# Tuning a minibinder against a DUF982 protein

The target is a DUF982 domain-containing protein from Mesorhizobium.

Target sequence: MAPIWFVPPVFVKTETGVRHGCNNAKEALEQLKIWTRRGPRWHKAVTLCLSALEGDSIDPHIIRKAFEAAAKEANVYLSPE

Starting binder sequence: DEDDEDEEIDIIDLIIEAYDIIMEIRKRLKKKGSKKKDALSKILKIILSMLKKIFKAAKNANNYEEIREMLKMMLRILLALQ

Backbone model:
């Protein structure tokens, strides 16, 4: 896999409250699917992550921002520090 | 008792499973150095593109059962390639 790295990682809170760092589109998608809030930011993030997995030349920063927005929408976003 | 599961999540789960299988196959092909690597890699890319289209269609579609069956067929093909 040619990793499309989020720099820096996007940190999210798990169901147990543990801090989890998401480093790429695959890890982001795995988090997106377990969230209960699936609004417009969620759908955009999923679509972008799937496009990245397909191998589209998408700027990792765009995907990272979309995932970050989805995490904030779902109220699971954690700041890097 | 009918299964009223969230069909969108079911579809995403199937897509993630398909992606994991595809990546494992690509990893094995790269390691073997097979001459068929390019042809199979193109087929796997087409399947990923179809999965994305199916997810977008499921967002707006009224035929989730048909979409789910298509994804299950793709998974069976991928497992046979493993």
């Amino acid at each position: 896999m040619a990793p499309i790295w989020f720099v820096p990682p996007v940190f999210v809170k798990t169901e147990t409250g543990v801090r989890h760092g998401c480093n790429n589109a695959k890890e982001a998608l795995e988090q997106l699917k377990i969230w209960t809030r699936r609004g417009p930011r969620w759908h955009k993030a999923v679509t972008l992550c799937l496009s990245a997995l397909e191998g589209d030349s998408i700027d990792p920063h765009i995907i990272r921002k979309a995932f970050e927005a989805a995490a904030k929408e779902a109220n699971v976003y954690l700041s890097p520090e | 008792d009918e299964d009223d599961e969230d069909e969108e999540i079911d579809i995403i789960d199937l897509i993630i499973e398909a992606y994991d299988i595809i990546m494992e196959i690509r990893k094995r092909l790269k390691k073997k150095g097979s001459k068929k690597k390019d042809a199979l890699s193109k087929i796997l890319k087409i399947i990923l593109s179809m999965l994305k289209k199916i997810f977008k269609a499921a967002k707006n579609a009224n035929n989730y059962e048909e979409i789910r069956e298509m994804l299950k067929m793709m998974l069976r093909i991928l497992l046979a390639l493993q």

Every structure and binding outcome described here comes from computational prediction, not from measurement.

## The surface around target Trp42 and Lys33

The first mutant combines the binder replacements I16L, L48Q and F55D. In the starting design, Ile16 on helix 1 rests against target Leu29 and Lys33. On helix 2, Leu48 meets target Glu54, and Phe55 covers target Val46 and Leu50. The combination is predicted to be harmful, so the starting design remains the current lead. No reliable binding arrangement emerges. A plausible cause is Asp55, since burying a charge against nonpolar side chains costs it its favorable contact with water.

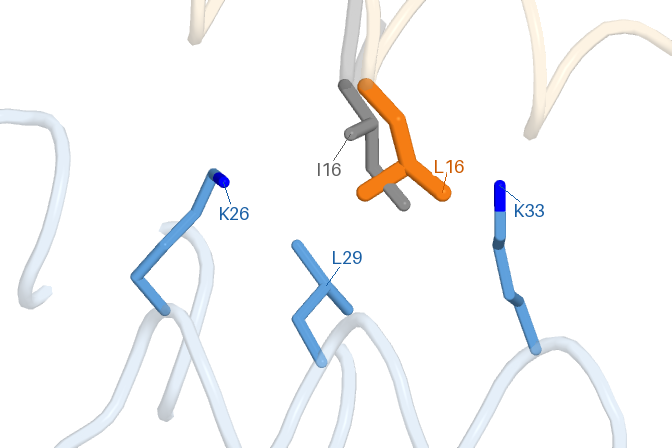
Binder replacement I16L is overlaid on the starting pose, with the old side chain gray, the new one orange, and target Lys26, Leu29 and Lys33 blue. The close-ups each come from a single predicted structure, whose polar contacts are dashed; a bond that most other predictions lack is treated as absent in the text.

Next come I9D, D13N and K52Q. Binder Ile9 touches target Lys33, Arg38 and Trp42, and Asp13 forms a salt bridge with target Lys33. Binder Lys52 lies along target Leu50 and Ser51, hydrogen-bonds to that serine, and pairs with target Glu54 and Asp56. This mutant is predicted to weaken binding and is dropped. Its position on the target is uncertain, but one suspect is Gln52, which has no charge to offer those acidic residues.

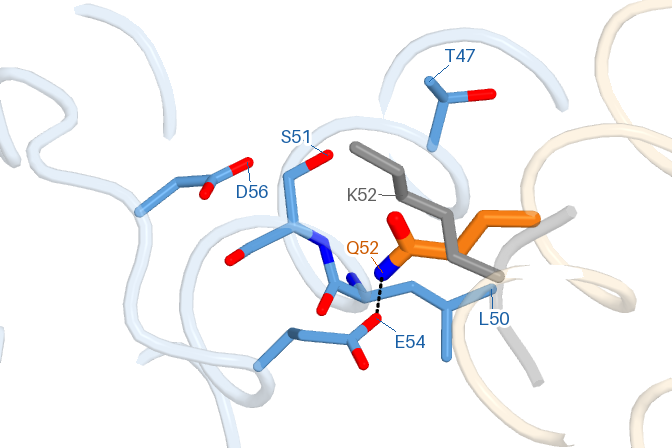
K52Q is shown with target Leu50, Ser51, Glu54 and Asp56.

E8R and K56P alter both helices. Binder Glu8 leans on target Trp42 and hydrogen-bonds to target His43, while Lys56 only grazes target Thr47. The pair is predicted to be harmful, and no dependable complex results. Proline lacks the backbone NH that a helix needs and may distort helix 2, though the charge reversal at position 8 could also matter.

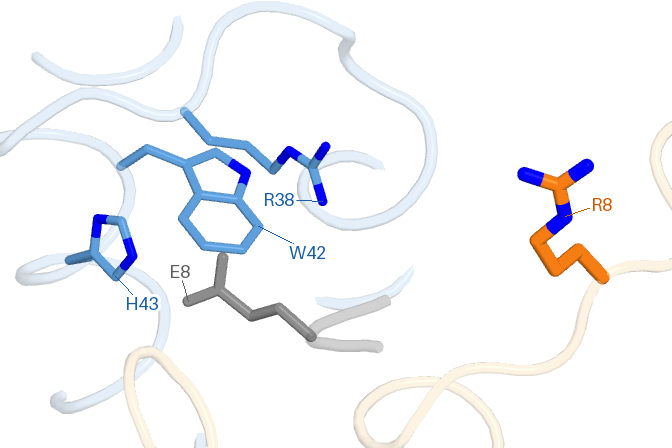
E8R is overlaid on the starting pose beside target Arg38, Trp42 and His43.

I12N, D13N and D20L all fall on helix 1. Binder Ile12 contacts target Lys33 and Trp42, and Asp13 pairs with that lysine. Binder Asp20 forms a salt bridge with target Lys26 but sits near the like charge of target Glu30. Together they are predicted to strengthen binding greatly, and this mutant becomes the current lead.

The binder shifts on the target. Its Asn12 rests on target Trp42, while Asn13 touches target Lys33 and hydrogen-bonds to target Arg38. Binder Leu20 makes only glancing contacts. Binder Ile16 now also reaches target Trp42 and Val46, Tyr19 moves from target Lys26 and Leu53 to target Leu50, and Lys52 loses its hydrogen bond to target Ser51. Relief of charge repulsion and better seating of Ile16 may explain the gain, but no single replacement can take the credit.

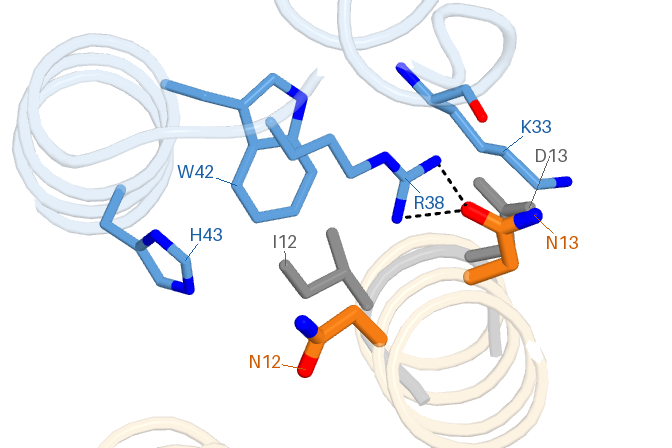
I12N and D13N appear with target Lys33, Arg38 and Trp42, the old binder overlaid on the new pose.

## Both helices near target Leu50 and Glu54

On helix 2, the next replacements are L48W, K52M and K59M. Binder Leu48 touches target Glu54, Lys52 forms a salt bridge with it, and Lys59 now has no consistent partner. The set is predicted to be very harmful, and the binder cannot be placed with confidence. Methionine keeps much of lysine's length without its charge, so the lost pairing is a likely factor, perhaps alongside tryptophan's bulk.

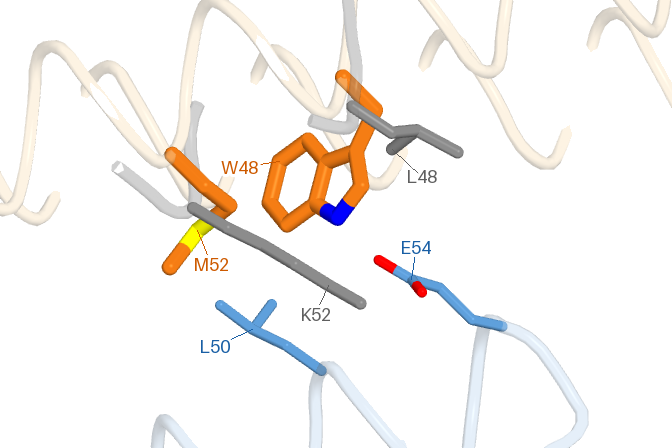
L48W and K52M are overlaid on the earlier pose beside target Leu50 and Glu54.

Another mutant carries E5Y, N13D and Y19N. Binder Glu5 makes no lasting contact, Asn13 engages target Lys33 and Arg38, and Tyr19 lies against target Leu50 and Glu54, hydrogen-bonding to the latter. These replacements are predicted to weaken binding sharply. There is no trustworthy complex to inspect, but a small, polar asparagine probably cannot cover target Leu50 as an aromatic ring does.

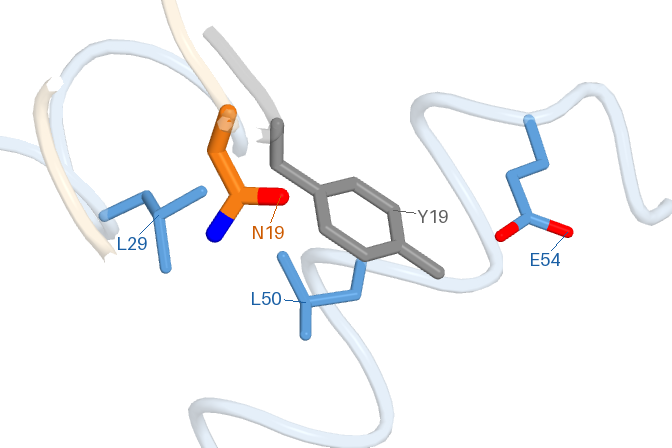
Y19N is overlaid on the earlier pose near target Leu29, Leu50 and Glu54.

E17S and M23V shorten side chains on helix 1. Binder Glu17 brushes target Lys33, and Met23 rests on target Leu53. The pair is predicted to be helpful and is carried into the current lead. Binder Ser17 hydrogen-bonds to target Lys33, while Val23 only skims target Leu53. Binder Tyr19 trades its contacts with target Glu54 for a hydrogen bond to the backbone of target Leu50. Binder Leu20 settles against target Leu29, and Lys45 bonds to the backbone of target Glu54. The smaller side chains may let their neighbors fit more closely.

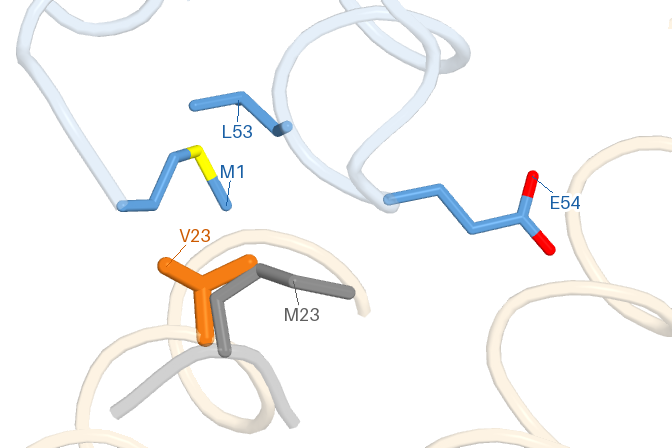
M23V is shown with target Met1, Leu53 and Glu54.

S49K and K52Q follow. The backbone of binder Ser49 hydrogen-bonds to target Glu54, while Lys52 touches target Leu50, bonds to target Ser51 and pairs with target Glu54 and Asp56. This mutant is predicted to be strongly harmful and has no well-defined placement. A lysine at 49 apparently cannot substitute for the one at 52, and it may itself crowd the site.

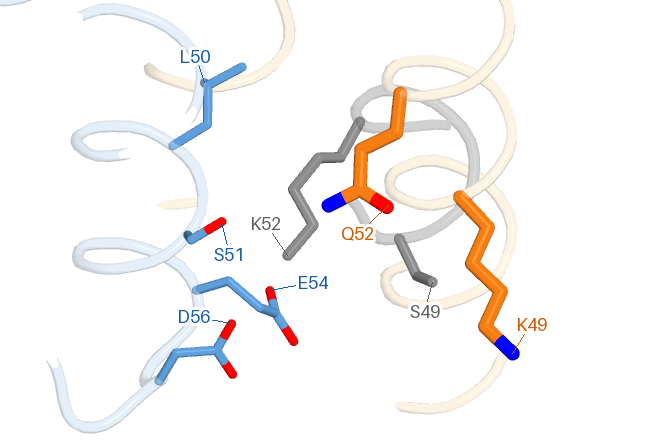
K52Q and S49K appear beside target Leu50, Ser51, Glu54 and Asp56.

Y19F, K52Q and N63D come together next. Binder Tyr19 rests on target Leu50 and bonds to its backbone, Lys52 pairs with target Glu54 and Asp56, and the binder's loop residue Asn63 has no regular partner. Binding is predicted to weaken greatly, with no convincing complex. Gln52 is the leading suspect because it recurs in unfavorable mutants, although it is not tested alone.

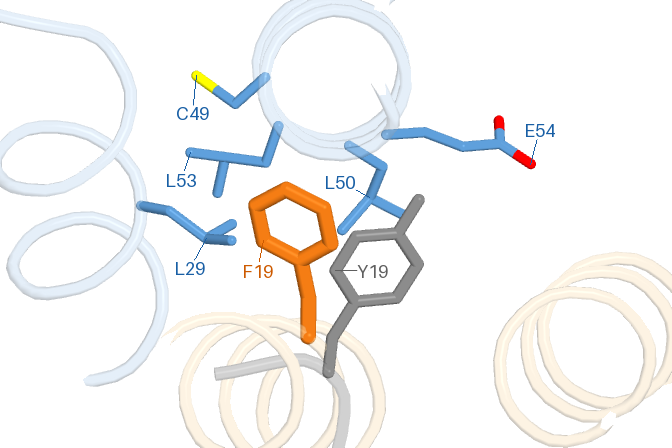
Y19F is overlaid on the earlier pose near target Leu50, Leu53 and Glu54.

## The middle of helix 1 and target Leu29

The next set is D10Y, L20F and K56R. Binder Asp10 has no stable contact, Leu20 lies against target Leu29 and Glu30, and Lys56 grazes target Thr47. The replacements are predicted to be very harmful, leaving the binding arrangement unresolved. Position 20 is the most closely engaged of these, so a rigid ring that fits poorly there is a reasonable guess.

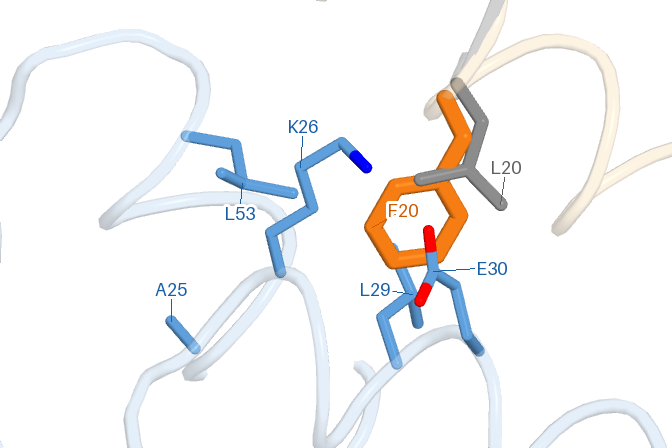
L20F is overlaid on the earlier pose beside target Lys26, Leu29 and Glu30.

I16Y, S17D and Y19V change a single turn of helix. Binder Ile16 nestles among target Leu29, Lys33, Trp42 and Val46, while Ser17 bonds to target Lys33 and Tyr19 engages target Leu50. The mutant is predicted to weaken binding severely and yields no reliable contacts. Tyrosine may be too large for the space at 16, and valine too short to stand in for the ring at 19.

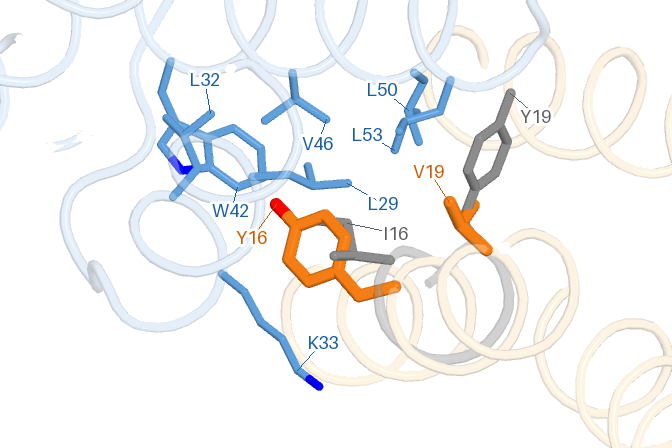
I16Y and Y19V are shown with target Leu29, Lys33, Trp42, Val46 and Leu50.

D10F accompanies the chemically conservative I16L and K52R. Binder Asp10 lacks a regular partner, Ile16 sits between target Leu29 and Trp42, and Lys52 pairs with target Glu54 and Asp56. This combination is predicted to be highly harmful, and no clear docking position emerges. Leucine preserves nonpolar character and arginine preserves charge, so exact shape may matter at either site, though the added phenylalanine cannot be excluded.

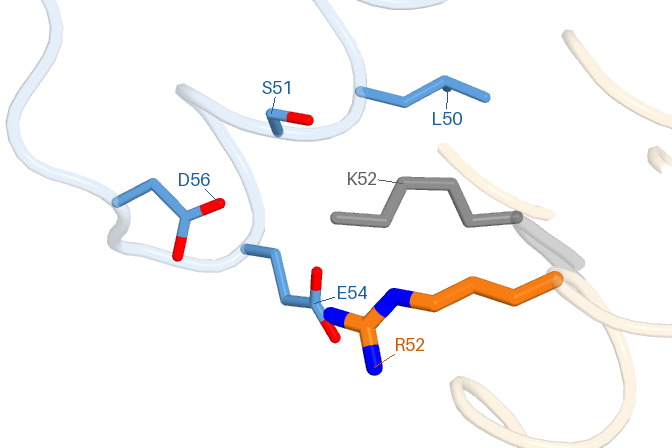
K52R is overlaid on the earlier pose with target Leu50, Ser51, Glu54 and Asp56.

L14T, S17D and Y19F are all on helix 1. Binder Leu14 has no persistent target contact, Ser17 bonds to target Lys33, and Tyr19 meets both the side chain and backbone of target Leu50. The mutant is predicted to be harmful and is set aside. Binder Asp17 forms a salt bridge with target Lys33, and Phe19 spreads over target Leu50, Leu53 and Glu54. Binder Asn13 and Lys59 gain contacts too, although Leu20 leaves target Leu29. These contacts do not readily explain the result. Thr14, still without a target partner, might make the helix less stable.

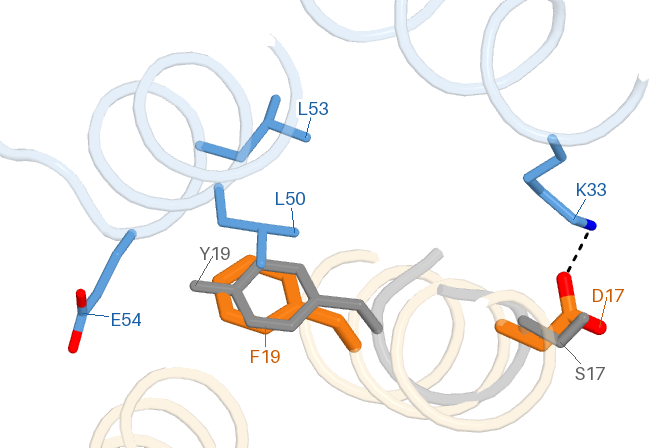
Y19F and S17D appear with target Lys33, Leu50, Leu53 and Glu54.

## The target surface from Arg38 to Glu54

N12S, L48Y and K56M make up the next mutant. Binder Asn12 rests on target Trp42, while Leu48 and Lys56 lightly touch target Glu54 and Thr47, respectively. The changes are predicted to weaken binding substantially. Binder Ser12 only skims target Arg38 and Trp42, Tyr48 presses on target Glu54, and Met56 stays marginal. Binder Val23 gains contact with target Lys26 and Leu53. However, binder Tyr19 and Lys45 lose their hydrogen bonds to the target backbone, and Lys52 comes off target Leu50. The added packing probably fails to repay those losses.

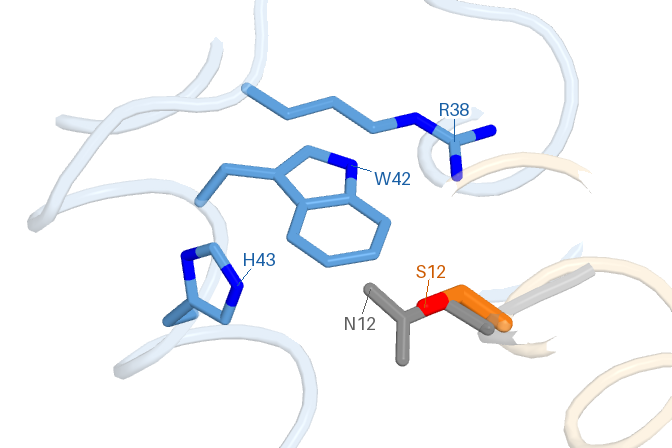
N12S is shown beside target Arg38, Trp42 and His43.

I16M and F55M put methionine on each helix. Binder Ile16 contacts target Leu29, Lys33, Trp42 and Val46, and Phe55 covers target Trp42, His43, Val46 and Leu50. The pair is predicted to be very harmful, with no credible bound arrangement. Being nonpolar seems insufficient here, perhaps because a flexible chain cannot reproduce a branched or flat surface.

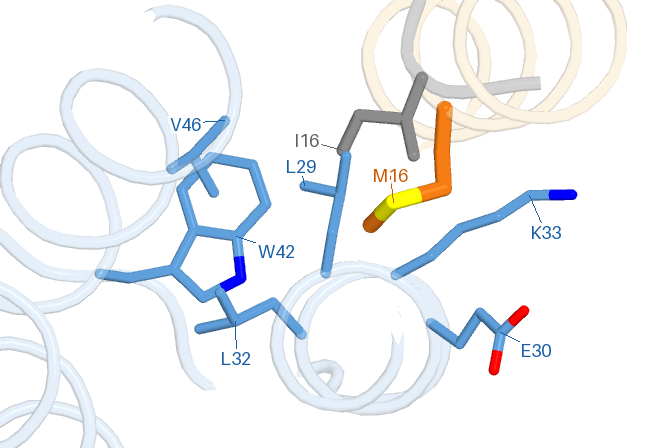
I16M is overlaid on the earlier pose among target Leu29, Lys33, Trp42 and Val46.

I16Y, V23Y and S49H each introduce a ring. Binder Ile16 occupies its site by target Leu29 and Trp42, Val23 brushes target Leu53, and the Ser49 backbone bonds to target Glu54. Binding is predicted to weaken greatly, and the binder's placement is uncertain. Crowding is a likely explanation, particularly at the closely surrounded position 16.

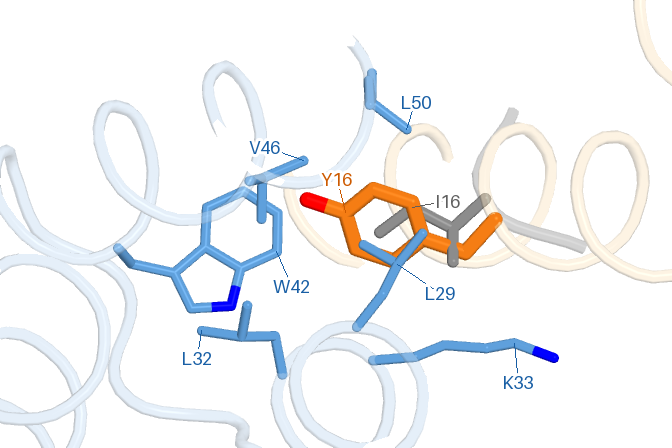
I16Y is overlaid on the earlier pose among target Leu29, Lys33, Trp42 and Val46.

D10E, L20M and L48I each keep their chemical class. Binder Asp10 has no settled partner, Leu20 touches target Leu29 and Glu30, and Leu48 grazes target Glu54. The set is predicted to be harmful. Binder Met20 lies against target Lys26 and Leu29, while Glu10 and Ile48 behave like their predecessors. Binder Asn13 and Val23 gain contacts, but Tyr19 and Lys45 again lose their bonds to the target backbone, and Lys52 leaves target Leu50. Losing the same contacts in another unfavorable mutant suggests that the fit along this stretch matters.

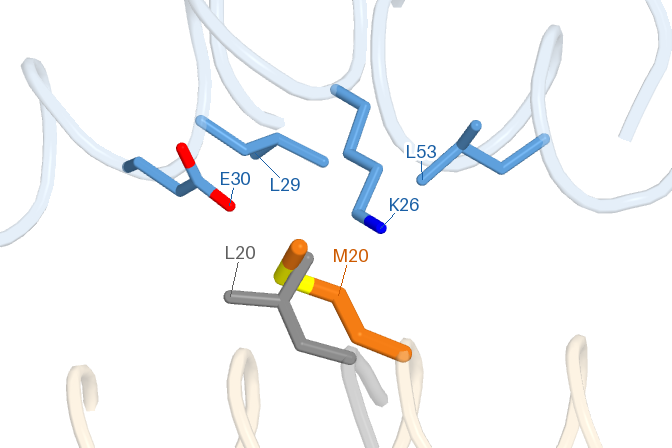
L20M appears with target Lys26, Leu29, Glu30 and Leu53.

K45L, S49A and F55V run along helix 2. Binder Lys45 and the Ser49 backbone hydrogen-bond with target Glu54, and Phe55 spans target Trp42, His43, Val46 and Leu50. These replacements are predicted to weaken binding sharply and give no dependable complex. Valine probably leaves much of the ring's patch uncovered, and a leucine side chain cannot donate lysine's hydrogen bond.

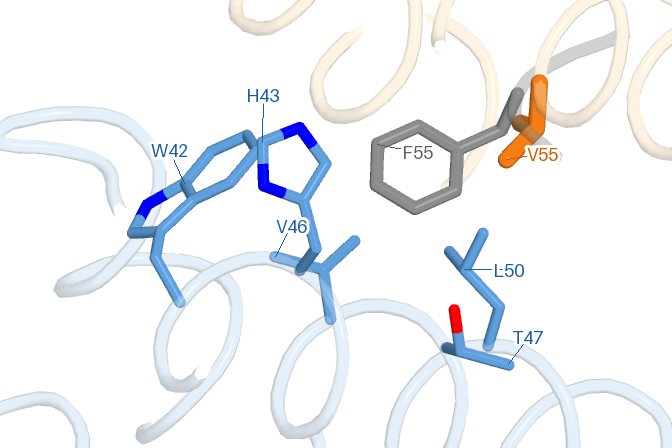
F55V is overlaid on the earlier pose beside target Trp42, His43, Val46 and Leu50.

Another mutant joins I9D, Y19F and K59A. In the current lead, neither Ile9 nor Lys59 holds a consistent target contact, while Tyr19 rests on target Leu50 and bonds to its backbone. The combination is predicted to strengthen binding and becomes the current lead. Binder Asp9 lies against target Arg38 and forms a salt bridge with it, Phe19 covers target Leu50, Leu53 and Glu54, and Ala59 has no regular partner. The new charge pair and broader ring contact may both contribute, and the tyrosine hydroxyl appears dispensable. I9D and Y19F each occur in earlier unfavorable mutants, which shows why a group's outcome cannot be assigned to each member.

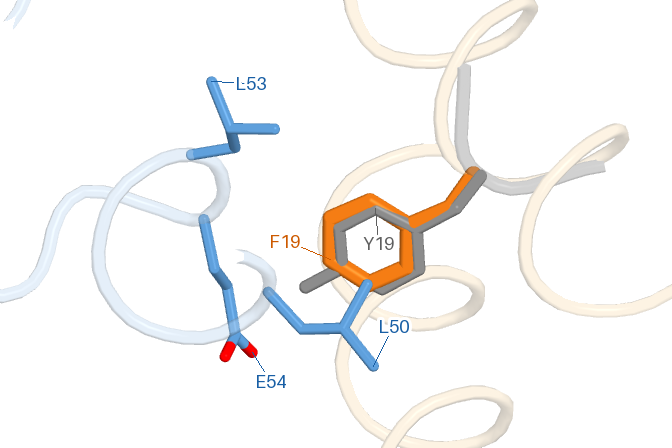
Y19F is shown with target Leu50, Leu53 and Glu54.

## The whole interface

This last lead is the best design overall and is predicted to bind far better than the starting one. It carries I9D, I12N, D13N, E17S, Y19F, D20L, M23V and K59A.

Final binder sequence: DEDDEDEEDDINNLIISAFLIIVEIRKRLKKKGSKKKDALSKILKIILSMLKKIFKAAANANNYEEIREMLKMMLRILLALQ

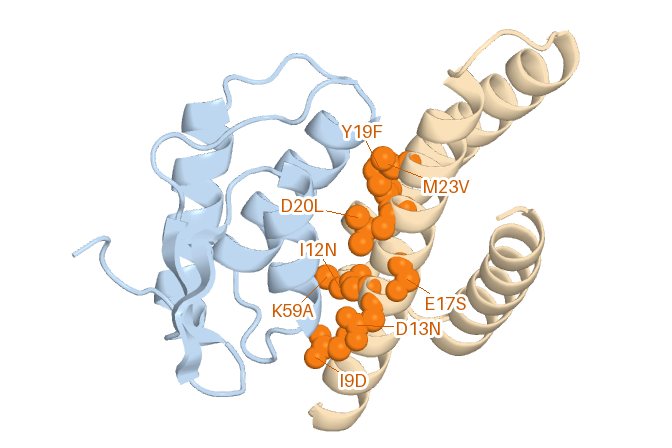
The final complex shows the target in pale blue and the binder in pale orange, with side chains that differ from the start as orange spheres.

The predictions favor a closely fitted nonpolar center, although the role of each position is inferred from grouped replacements. Binder Ile16 and Phe55 share target Trp42 and Val46, an aromatic ring at 19 covers target Leu50, and leucine at 20 meets target Leu29 without bringing a negative charge near target Glu30.

Around that center, they favor matched polar partners. On helix 1, Glu8 bonds to target His43, Asn12 rests on target Trp42, Asp9 and Asn13 engage target Arg38, and Ser17 bonds to target Lys33. On helix 2, Lys52 pairs with target Glu54 and Asp56, supported by binder Lys45 and a small serine at 49.

The predictions argue against giving up the ring at binder position 19 or 55, adding bulk at 49, placing a ring at 20, or putting proline in helix 2. Above all, they favor keeping binder Ile16 and Lys52, since every mutant that replaces either, even conservatively, is predicted to weaken binding.